Engineer: The target is a bacterial aspartate dehydrogenase, possibly one domain of it: MFGKKTVQKASYDKENQIPILKCSICNGERVAGFKNIHTGKFEEVMFIKTERDLEEFKAKYGVETIGKEY

The starting antibody Fv, with heavy (HC) and light (LC) chains each numbered sequentially, is: VH: EVKLLESGPGLVAPSESLSITCTISGFSLTDYAVSWIRQPPGKGLEWLGVISSKGKKHFNSLFKSRLSITRDNSKSQVFLEMDSLQTDDTAMYYCAKLIAATILDYWGQGTSVTVSS VL: EIVMTQSPKFMSTSIGDRVNITCKATQNIGKQVTWYQQKPGQSPQALIFLANLLNTGVPARFTGSGSGTDFTLTINNVKSEDLADYFCLQGLSYPLTFGSGTKLEIK

Predicted structure:
Amino acid sequence: MFGKKTVQKASYDKENQIPILKCSICNGERVAGFKNIHTGKFEEVMFIKTERDLEEFKAKYGVETIGKEY
Amino acid sequence: EVKLLESGPGLVAPSESLSITCTISGFSLTDYAVSWIRQPPGKGLEWLGVISSKGKKHFNSLFKSRLSITRDNSKSQVFLEMDSLQTDDTAMYYCAKLIAATILDYWGQGTSVTVSS
Amino acid sequence: EIVMTQSPKFMSTSIGDRVNITCKATQNIGKQVTWYQQKPGQSPQALIFLANLLNTGVPARFTGSGSGTDFTLTINNVKSEDLADYFCLQGLSYPLTFGSGTKLEIK
């Protein structure tokens, strides 16, 4: 059966990080990544240009819950 | 799709013990912690305890002498045991997915437990 | 243990109003608070986490603010479907502790 591409899975520090979509008010750019809940450090992972990009990020990292930050 | 489903006895006699099973899907117990929470009728939420992704356990001190939390990763199940139930243990019991030790992002529908003779 | 003091216990409001619900922690918890909505007969659902991050799918009329010890959930332009109990949760340390809840009624 053809036509289905398996997405390579990746991991993140699930104990100390939460997934965040950073949304720039100035230019509309969105960056998906992980915020450390103790330090506030944001690790940028993927620029999000389309909703397909966002779904790809979610699938790659097994993310269901994502917060928006401006 | 993340789901959690609690299954319990419904009715428990005073002084007996409670066993509830949480069956999960859409995530692995080795990736995320699962917490237990209860809600007495018409009242607020009480956090009971947690089993972490690595199997470490933490209990609310108000209940810790009576609680046991265990899991079976191969069956995607988490188990709550509570001893010496009394009528004020009557509540809706929930399991919930815990992310980053701070957010209960997905909750089961709950199972009602009534303690009465 | 960190105690979360939530107020008010009850609030009766009209459609279109603005509602503020507060939680105060007994110690500095940074931004480690989550707000939950529990509609009648349902389990809780997360609205706002880390004090001000809107959960996906939650209407933008819900906002969160505060850090340290004082936190506020604001509901702008209240709608009939906002009839629910609302709870805060501190997530800094175990035991996780909830506010006592706010019952929101719509006139």

Analyst: All structures and binding effects here are computed, and would need experiments to confirm them.

Engineer: Round 1 combines HC Tyr32 to Leu, HC Asp105 to Gly, LC Phe49 to Tyr and LC Leu53 to Tyr. The original HC residues hydrogen-bond to target Tyr12 and Thr65; the LC pair touches target Ile18, Thr65, Gly67 and Glu69. What happens?

Analyst: Predicted affinity decreases sharply, and no reliable pose emerges. Removing hydrogen-bonding side chains may contribute, but no mutation is isolated.

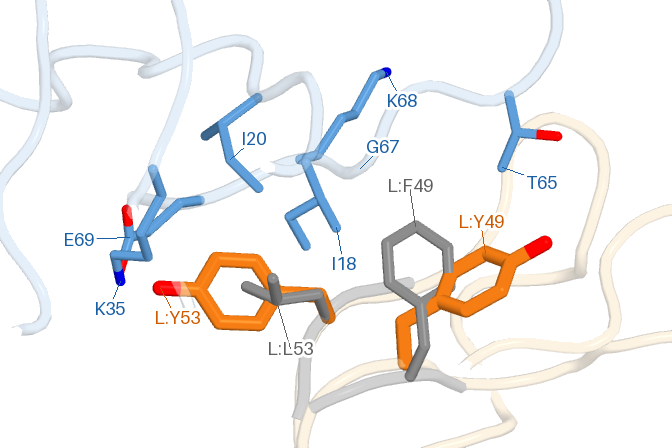
LC Leu53 to Tyr and Phe49 to Tyr (old gray, new orange), overlaid on the earlier pose near target Thr65 and Glu69 (blue). Each close-up shows one of several predicted models, with close polar atoms joined by dashes; only those that persist from model to model count as bonds in the text.

Engineer: Round 2 makes only LC Leu53 to Lys, where leucine rests against target Glu69.

Analyst: That is a large predicted loss, with no dependable pose. Despite the nearby acid, this site may prefer a nonpolar side chain.

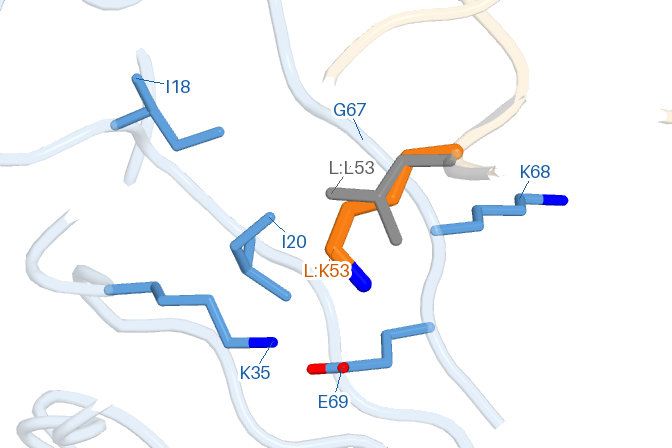
LC Leu53 to Lys, overlaid on the earlier pose near target Ile20, Lys35 and Glu69.

Engineer: Round 3 tries HC Tyr32 to Asn, HC Ala100 to Gly, LC Phe49 to Thr and LC Leu54 to Val. Their respective target contacts include Tyr12, Ile37, Thr65 and, faintly, Lys68.

Analyst: It is a poorer predicted binder. Its placement is too uncertain for contacts to explain why.

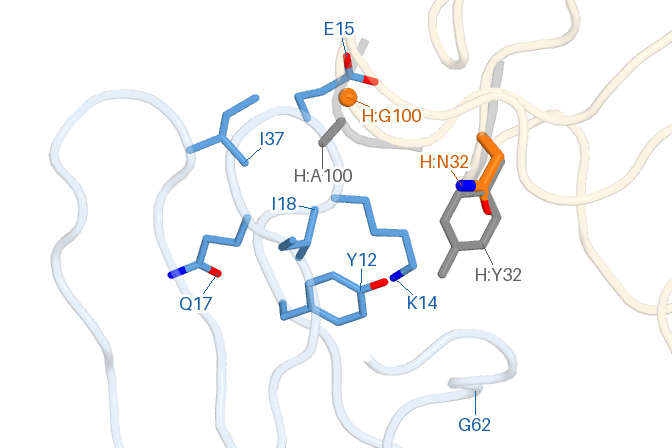
HC Ala100 to Gly and Tyr32 to Asn, overlaid on the earlier pose near target Tyr12, Lys14 and Ile37.

Engineer: Round 4, still from the starting design, makes LC Gly30 to Lys and Gln32 to Leu. The glycine has no stable contact; the glutamine grazes target Ile37 and His38.

Analyst: Predicted affinity increases, making this the running best. LC Leu32 packs against target Ile37, while LC Lys30 brushes target His38. The hydrophobic pairing plausibly helps, though either mutation could contribute.

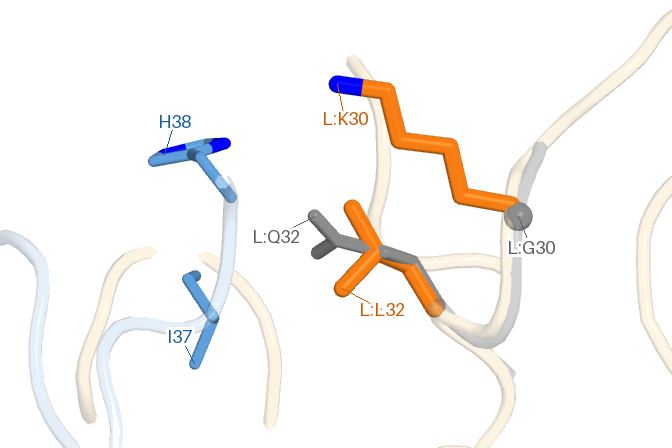
LC Gln32 to Leu and Gly30 to Lys beside target Ile37 and His38.

Engineer: Round 5 changes that LC Leu32 to Tyr, plus LC Asn52 to Ser, where asparagine skims target Lys68.

Analyst: The pair is computed to be unfavorable. Tyrosine keeps contact with target Ile37 and hydrogen-bonds to its backbone, but serine makes no lasting contact and LC Leu53 leaves target Ile20. Those losses may outweigh the bond.

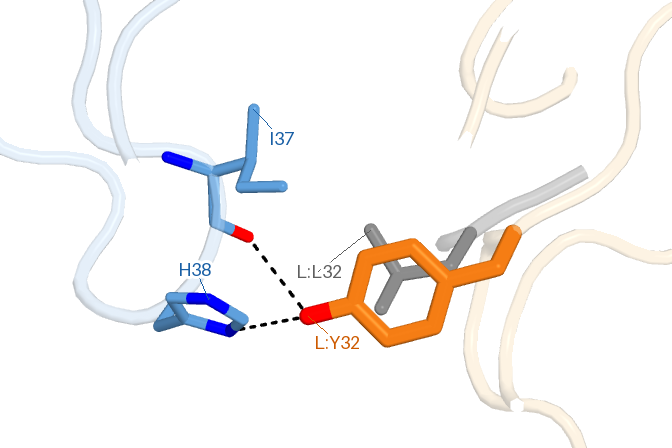
LC Leu32 to Tyr beside target Ile37 and His38.

Engineer: What about round 6, LC Phe49 to Val? This framework ring lies against target Thr65 and Gly67.

Analyst: A large predicted gain makes it the running best. Valine hardly reaches those residues, but HC Asp31 gains a salt bridge to target Lys14, and HC Tyr32 packs against target Tyr12. The smaller residue may let this particular design settle differently.

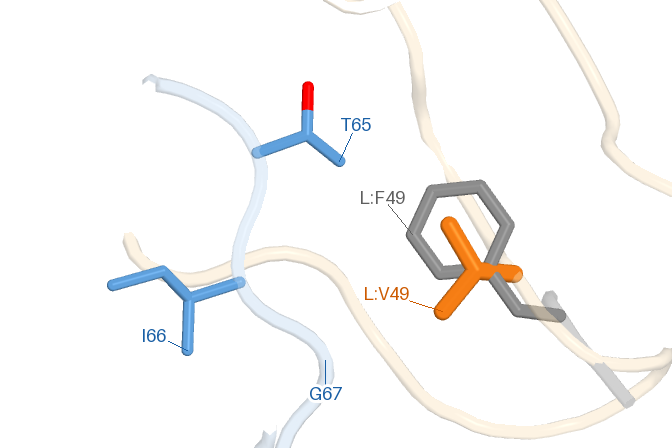
LC Phe49 to Val beside target Thr65 and Gly67.

Engineer: Round 7 combines HC Ala101 to Ile, LC Val49 to Phe and LC Leu53 to Ile. Alanine has no regular partner, valine grazes target Thr65 and Gly67, and leucine covers target Gly67 through Glu69.

Analyst: It is inferior by the score. LC Phe49 and Ile53 add packing on target Ile18 and Ile20, but the contacts gained in round 6 disappear, perhaps costing more.

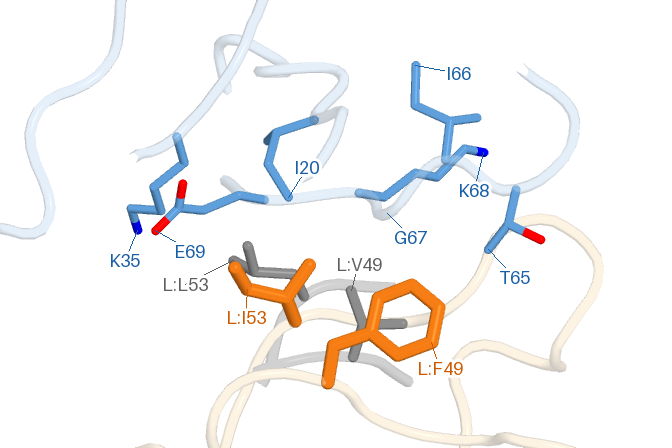
LC Leu53 to Ile and Val49 to Phe near target Ile20, Thr65 and Gly67.

Engineer: Round 8 makes HC Asp31 to Trp and Asp105 to Leu. The first aspartate pairs with target Lys14; the second hydrogen-bonds to target Glu64 and Thr65.

Analyst: Predicted affinity decreases steeply, leaving no trustworthy pose. The replacements probably cannot sustain those polar interactions.

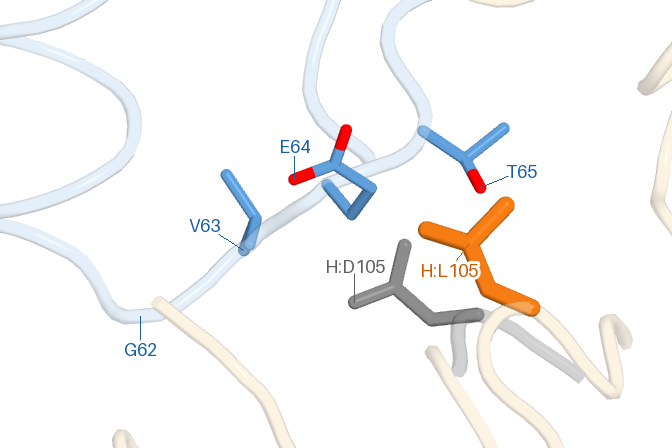
HC Asp105 to Leu, overlaid on the earlier pose near target Glu64 and Thr65.

Engineer: Round 9 tries HC Tyr32 to Ile and LC Thr56 to Leu. Tyrosine contacts target Tyr12, Lys14 and Tyr61; threonine contacts target Leu54, Ile66 and Lys68.

Analyst: Predicted affinity is essentially unchanged, so neither is kept. LC Leu56 additionally reaches target Leu21, while HC Ile32 disengages and the salt bridge to target Lys14 goes. These effects may cancel.

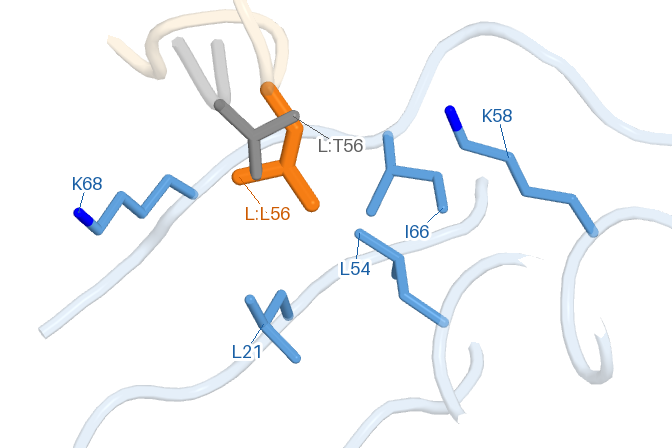
LC Thr56 to Leu among target Leu21, Leu54, Ile66 and Lys68.

Engineer: Round 10 makes HC Ser53 to Gly, His58 to Tyr and Ile99 to Leu. Serine hydrogen-bonds to target Glu15, histidine has no stable contact, and isoleucine meets target Ile18, Pro19 and Val63.

Analyst: The result is a predicted loss. Glycine gives up the hydrogen bond, leucine misses target Val63, and the salt bridge to target Lys14 breaks. Any of these could matter.

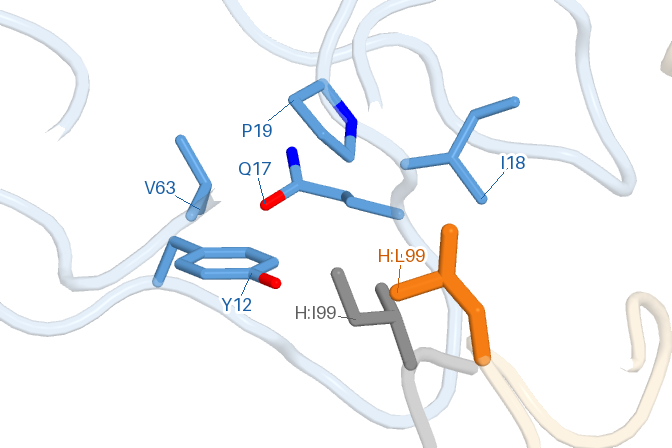
HC Ile99 to Leu near target Ile18, Pro19 and Val63.

Engineer: Round 11 alters the third HC binding loop: Ile99 to Leu, Ala101 to Val, Ile103 to Val and Leu104 to Ile. Only the two original isoleucines make steady contact, both touching target Ile18.

Analyst: This is computed to be strongly unfavorable, with no reliable pose. Even conservative mutations might together reshape a loop.

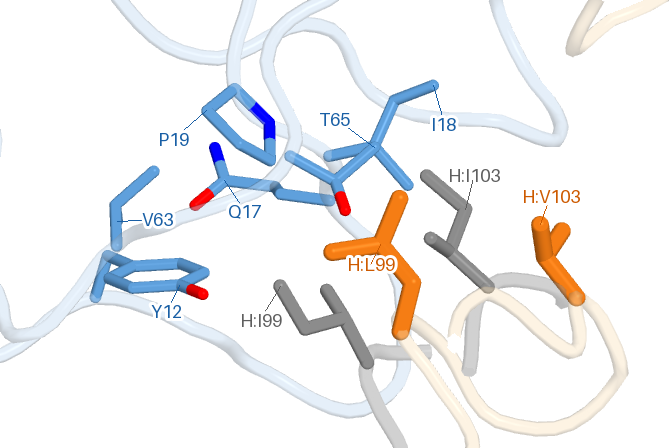
HC Ile99 to Leu and Ile103 to Val near target Ile18, Pro19 and Thr65.

Engineer: Round 12 joins HC Leu98 to Ala, at a noncontacting position, with HC Ile99 to Leu, LC Val49 to Phe and LC Leu53 to Ile. Those three currently border target Ile18, Thr65 and Glu69, respectively.

Analyst: It is superior by the score and becomes the running best. HC Leu99 and LC Phe49 pack against target Thr65, LC Ile53 adds target Ile20 and Lys35, and HC Ala101 forms a backbone hydrogen bond with target Glu15. Three of these mutations appeared in losing combinations, so HC Ala98 may help the loop rearrange, though it is never tested alone.

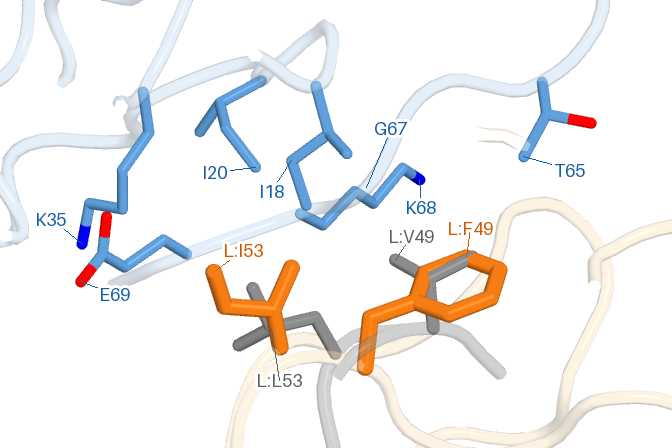
LC Leu53 to Ile and Val49 to Phe near target Ile20, Lys35 and Thr65.

Engineer: Round 13 makes HC Ala100 to Tyr and Tyr106 to Leu. Alanine sits against target Ile37; tyrosine brushes target Glu64 and Thr65.

Analyst: It is a much poorer predicted binder. HC Tyr100 adds target Glu15 and Ile18, and HC Leu106 packs against target Glu64, but HC Ala101 loses its backbone bond. The added bulk may displace the loop.

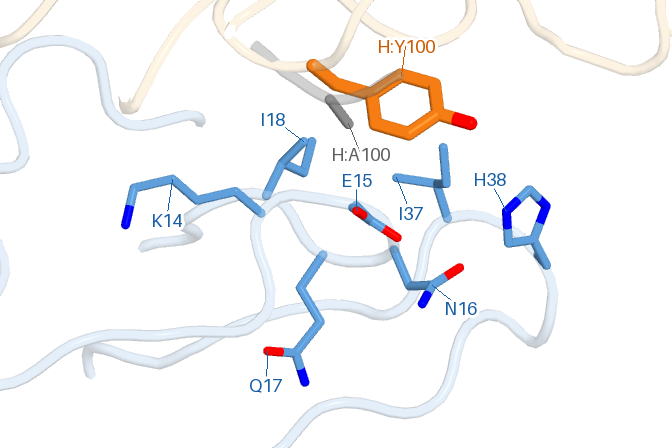
HC Ala100 to Tyr among target Glu15, Ile18 and Ile37.

Engineer: Round 14 tries HC Tyr32 to Asp and LC Asn55 to Arg. Tyrosine contacts target Tyr12 and Lys14; asparagine lightly touches target Thr65 and Ile66.

Analyst: Predicted affinity decreases, although aspartate forms a salt bridge with target Lys14 and arginine hydrogen-bonds to target Thr65. Lost packing around that lysine, or the cost of stripping water from charges, may dominate.

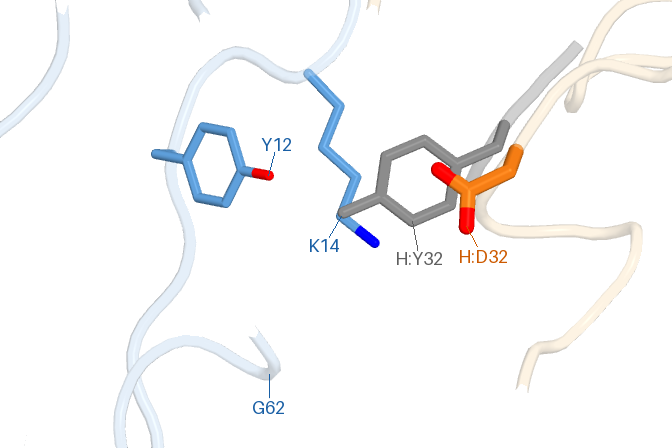
HC Tyr32 to Asp beside target Tyr12 and Lys14.

Engineer: Round 15 is LC Phe49 to Ile alone, replacing the ring on target Thr65.

Analyst: That brings a large predicted loss. Isoleucine touches target Ile18 instead, and the third HC loop loses packing on target Glu15, Pro19 and Thr65. Since valine was favorable earlier, this position's preference probably depends on its surroundings.

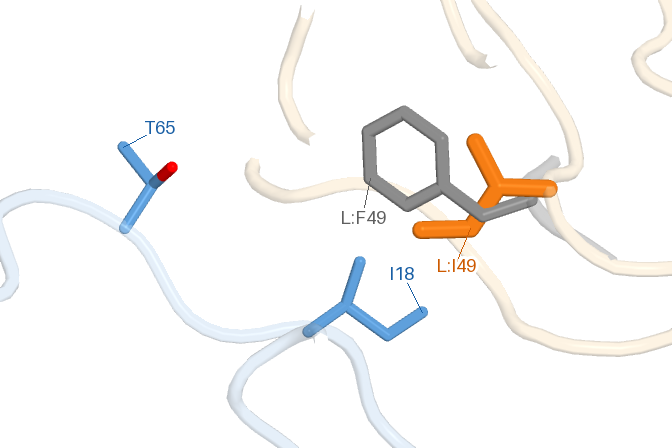
LC Phe49 to Ile near target Ile18 and Thr65.

Engineer: Round 16 combines HC Tyr32 to Phe, HC Leu104 to Ile and LC Leu54 to Tyr. The first site hydrogen-bonds to target Tyr12 and touches Lys14, the second lacks contact, and the third pairs backbones with target Lys68.

Analyst: This better predicted binder becomes the running best. LC Tyr54 keeps the backbone bond and adds packing on target Tyr70, while HC Phe32 retains only target Lys14. The new aromatic contact may help, but its contribution is not isolated.

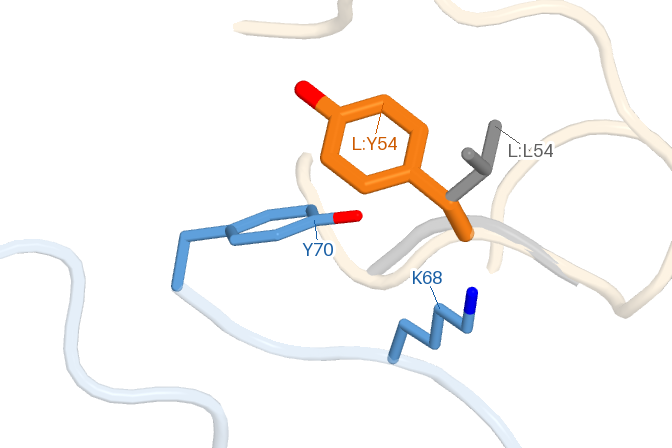
LC Leu54 to Tyr beside target Lys68 and Tyr70.

Engineer: Round 17 makes HC Asp31 to Gly, LC Phe49 to Leu and LC Leu50 to Lys. On the target, aspartate touches Lys14, phenylalanine Thr65, and leucine Ile18, Lys35 and Ile37.

Analyst: It is far inferior by the score. The first two contacts fade, and LC Lys50 hydrogen-bonds to the backbone of target Ile37 but loses target Ile18 and Lys35. Positive charge probably suits this hydrophobic, lysine-flanked patch poorly.

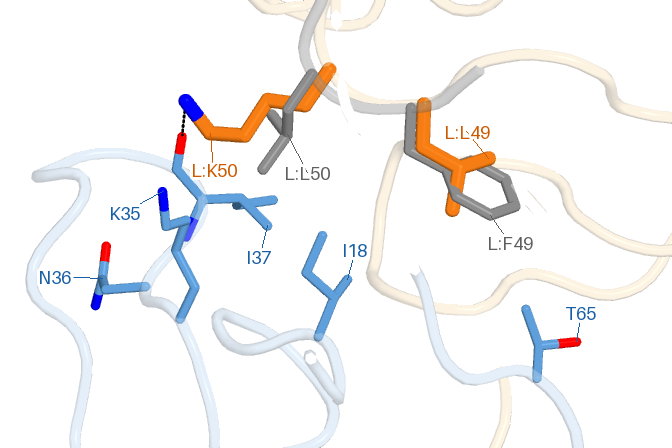
LC Leu50 to Lys and Phe49 to Leu near target Ile18, Lys35, Ile37 and Thr65.

Engineer: And round 18, LC Phe49 to Gln, at the contact with target Thr65?

Analyst: It is computed to be unfavorable. Glutamine finds no steady partner, and HC Leu99 and Asp105 also lose target Thr65, suggesting that the ring supports this cluster.

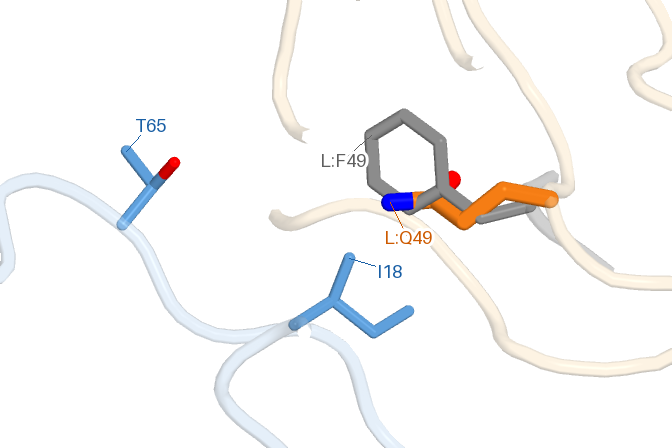
LC Phe49 to Gln near target Ile18 and Thr65.

Engineer: Which design is best overall?

Analyst: The round 16 design, a far better predicted binder than the start. It carries the mutations of rounds 4, 12 and 16, with round 6 reversed: VH: EVKLLESGPGLVAPSESLSITCTISGFSLTDFAVSWIRQPPGKGLEWLGVISSKGKKHFNSLFKSRLSITRDNSKSQVFLEMDSLQTDDTAMYYCAKALAATIIDYWGQGTSVTVSS VL: EIVMTQSPKFMSTSIGDRVNITCKATQNIKKLVTWYQQKPGQSPQALIFLANIYNTGVPARFTGSGSGTDFTLTINNVKSEDLADYFCLQGLSYPLTFGSGTKLEIK

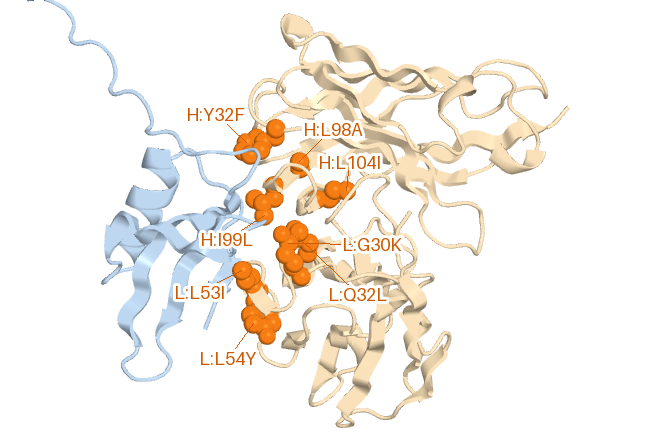
The final complex, with target pale blue, binder pale orange and side chains differing from the start as orange spheres.

Engineer: What does this target want from a binder?

Analyst: The predictions favor nonpolar side chains around target Ile18, Ile20 and Ile37, supplied by HC Leu99, Ala100 and Ile103 and LC Leu32, Leu50 and Ile53. They also favor rings at HC 32 against target Lys14, at LC 54 against target Tyr70 and, with the final HC loop, at LC 49 against target Thr65. HC Asp105 hydrogen-bonds to that threonine, while backbone bonds link HC Ala101 and LC Tyr54 to target Glu15 and Lys68.

They disfavor lysine at LC 53 and, in the final setting, isoleucine or glutamine at LC 49. With less certainty, because the mutations came in groups, they argue against lysine at LC 50, bulk at HC 100 and removing HC Asp105. An added hydrogen bond or salt bridge often brings no predicted gain when existing packing is lost.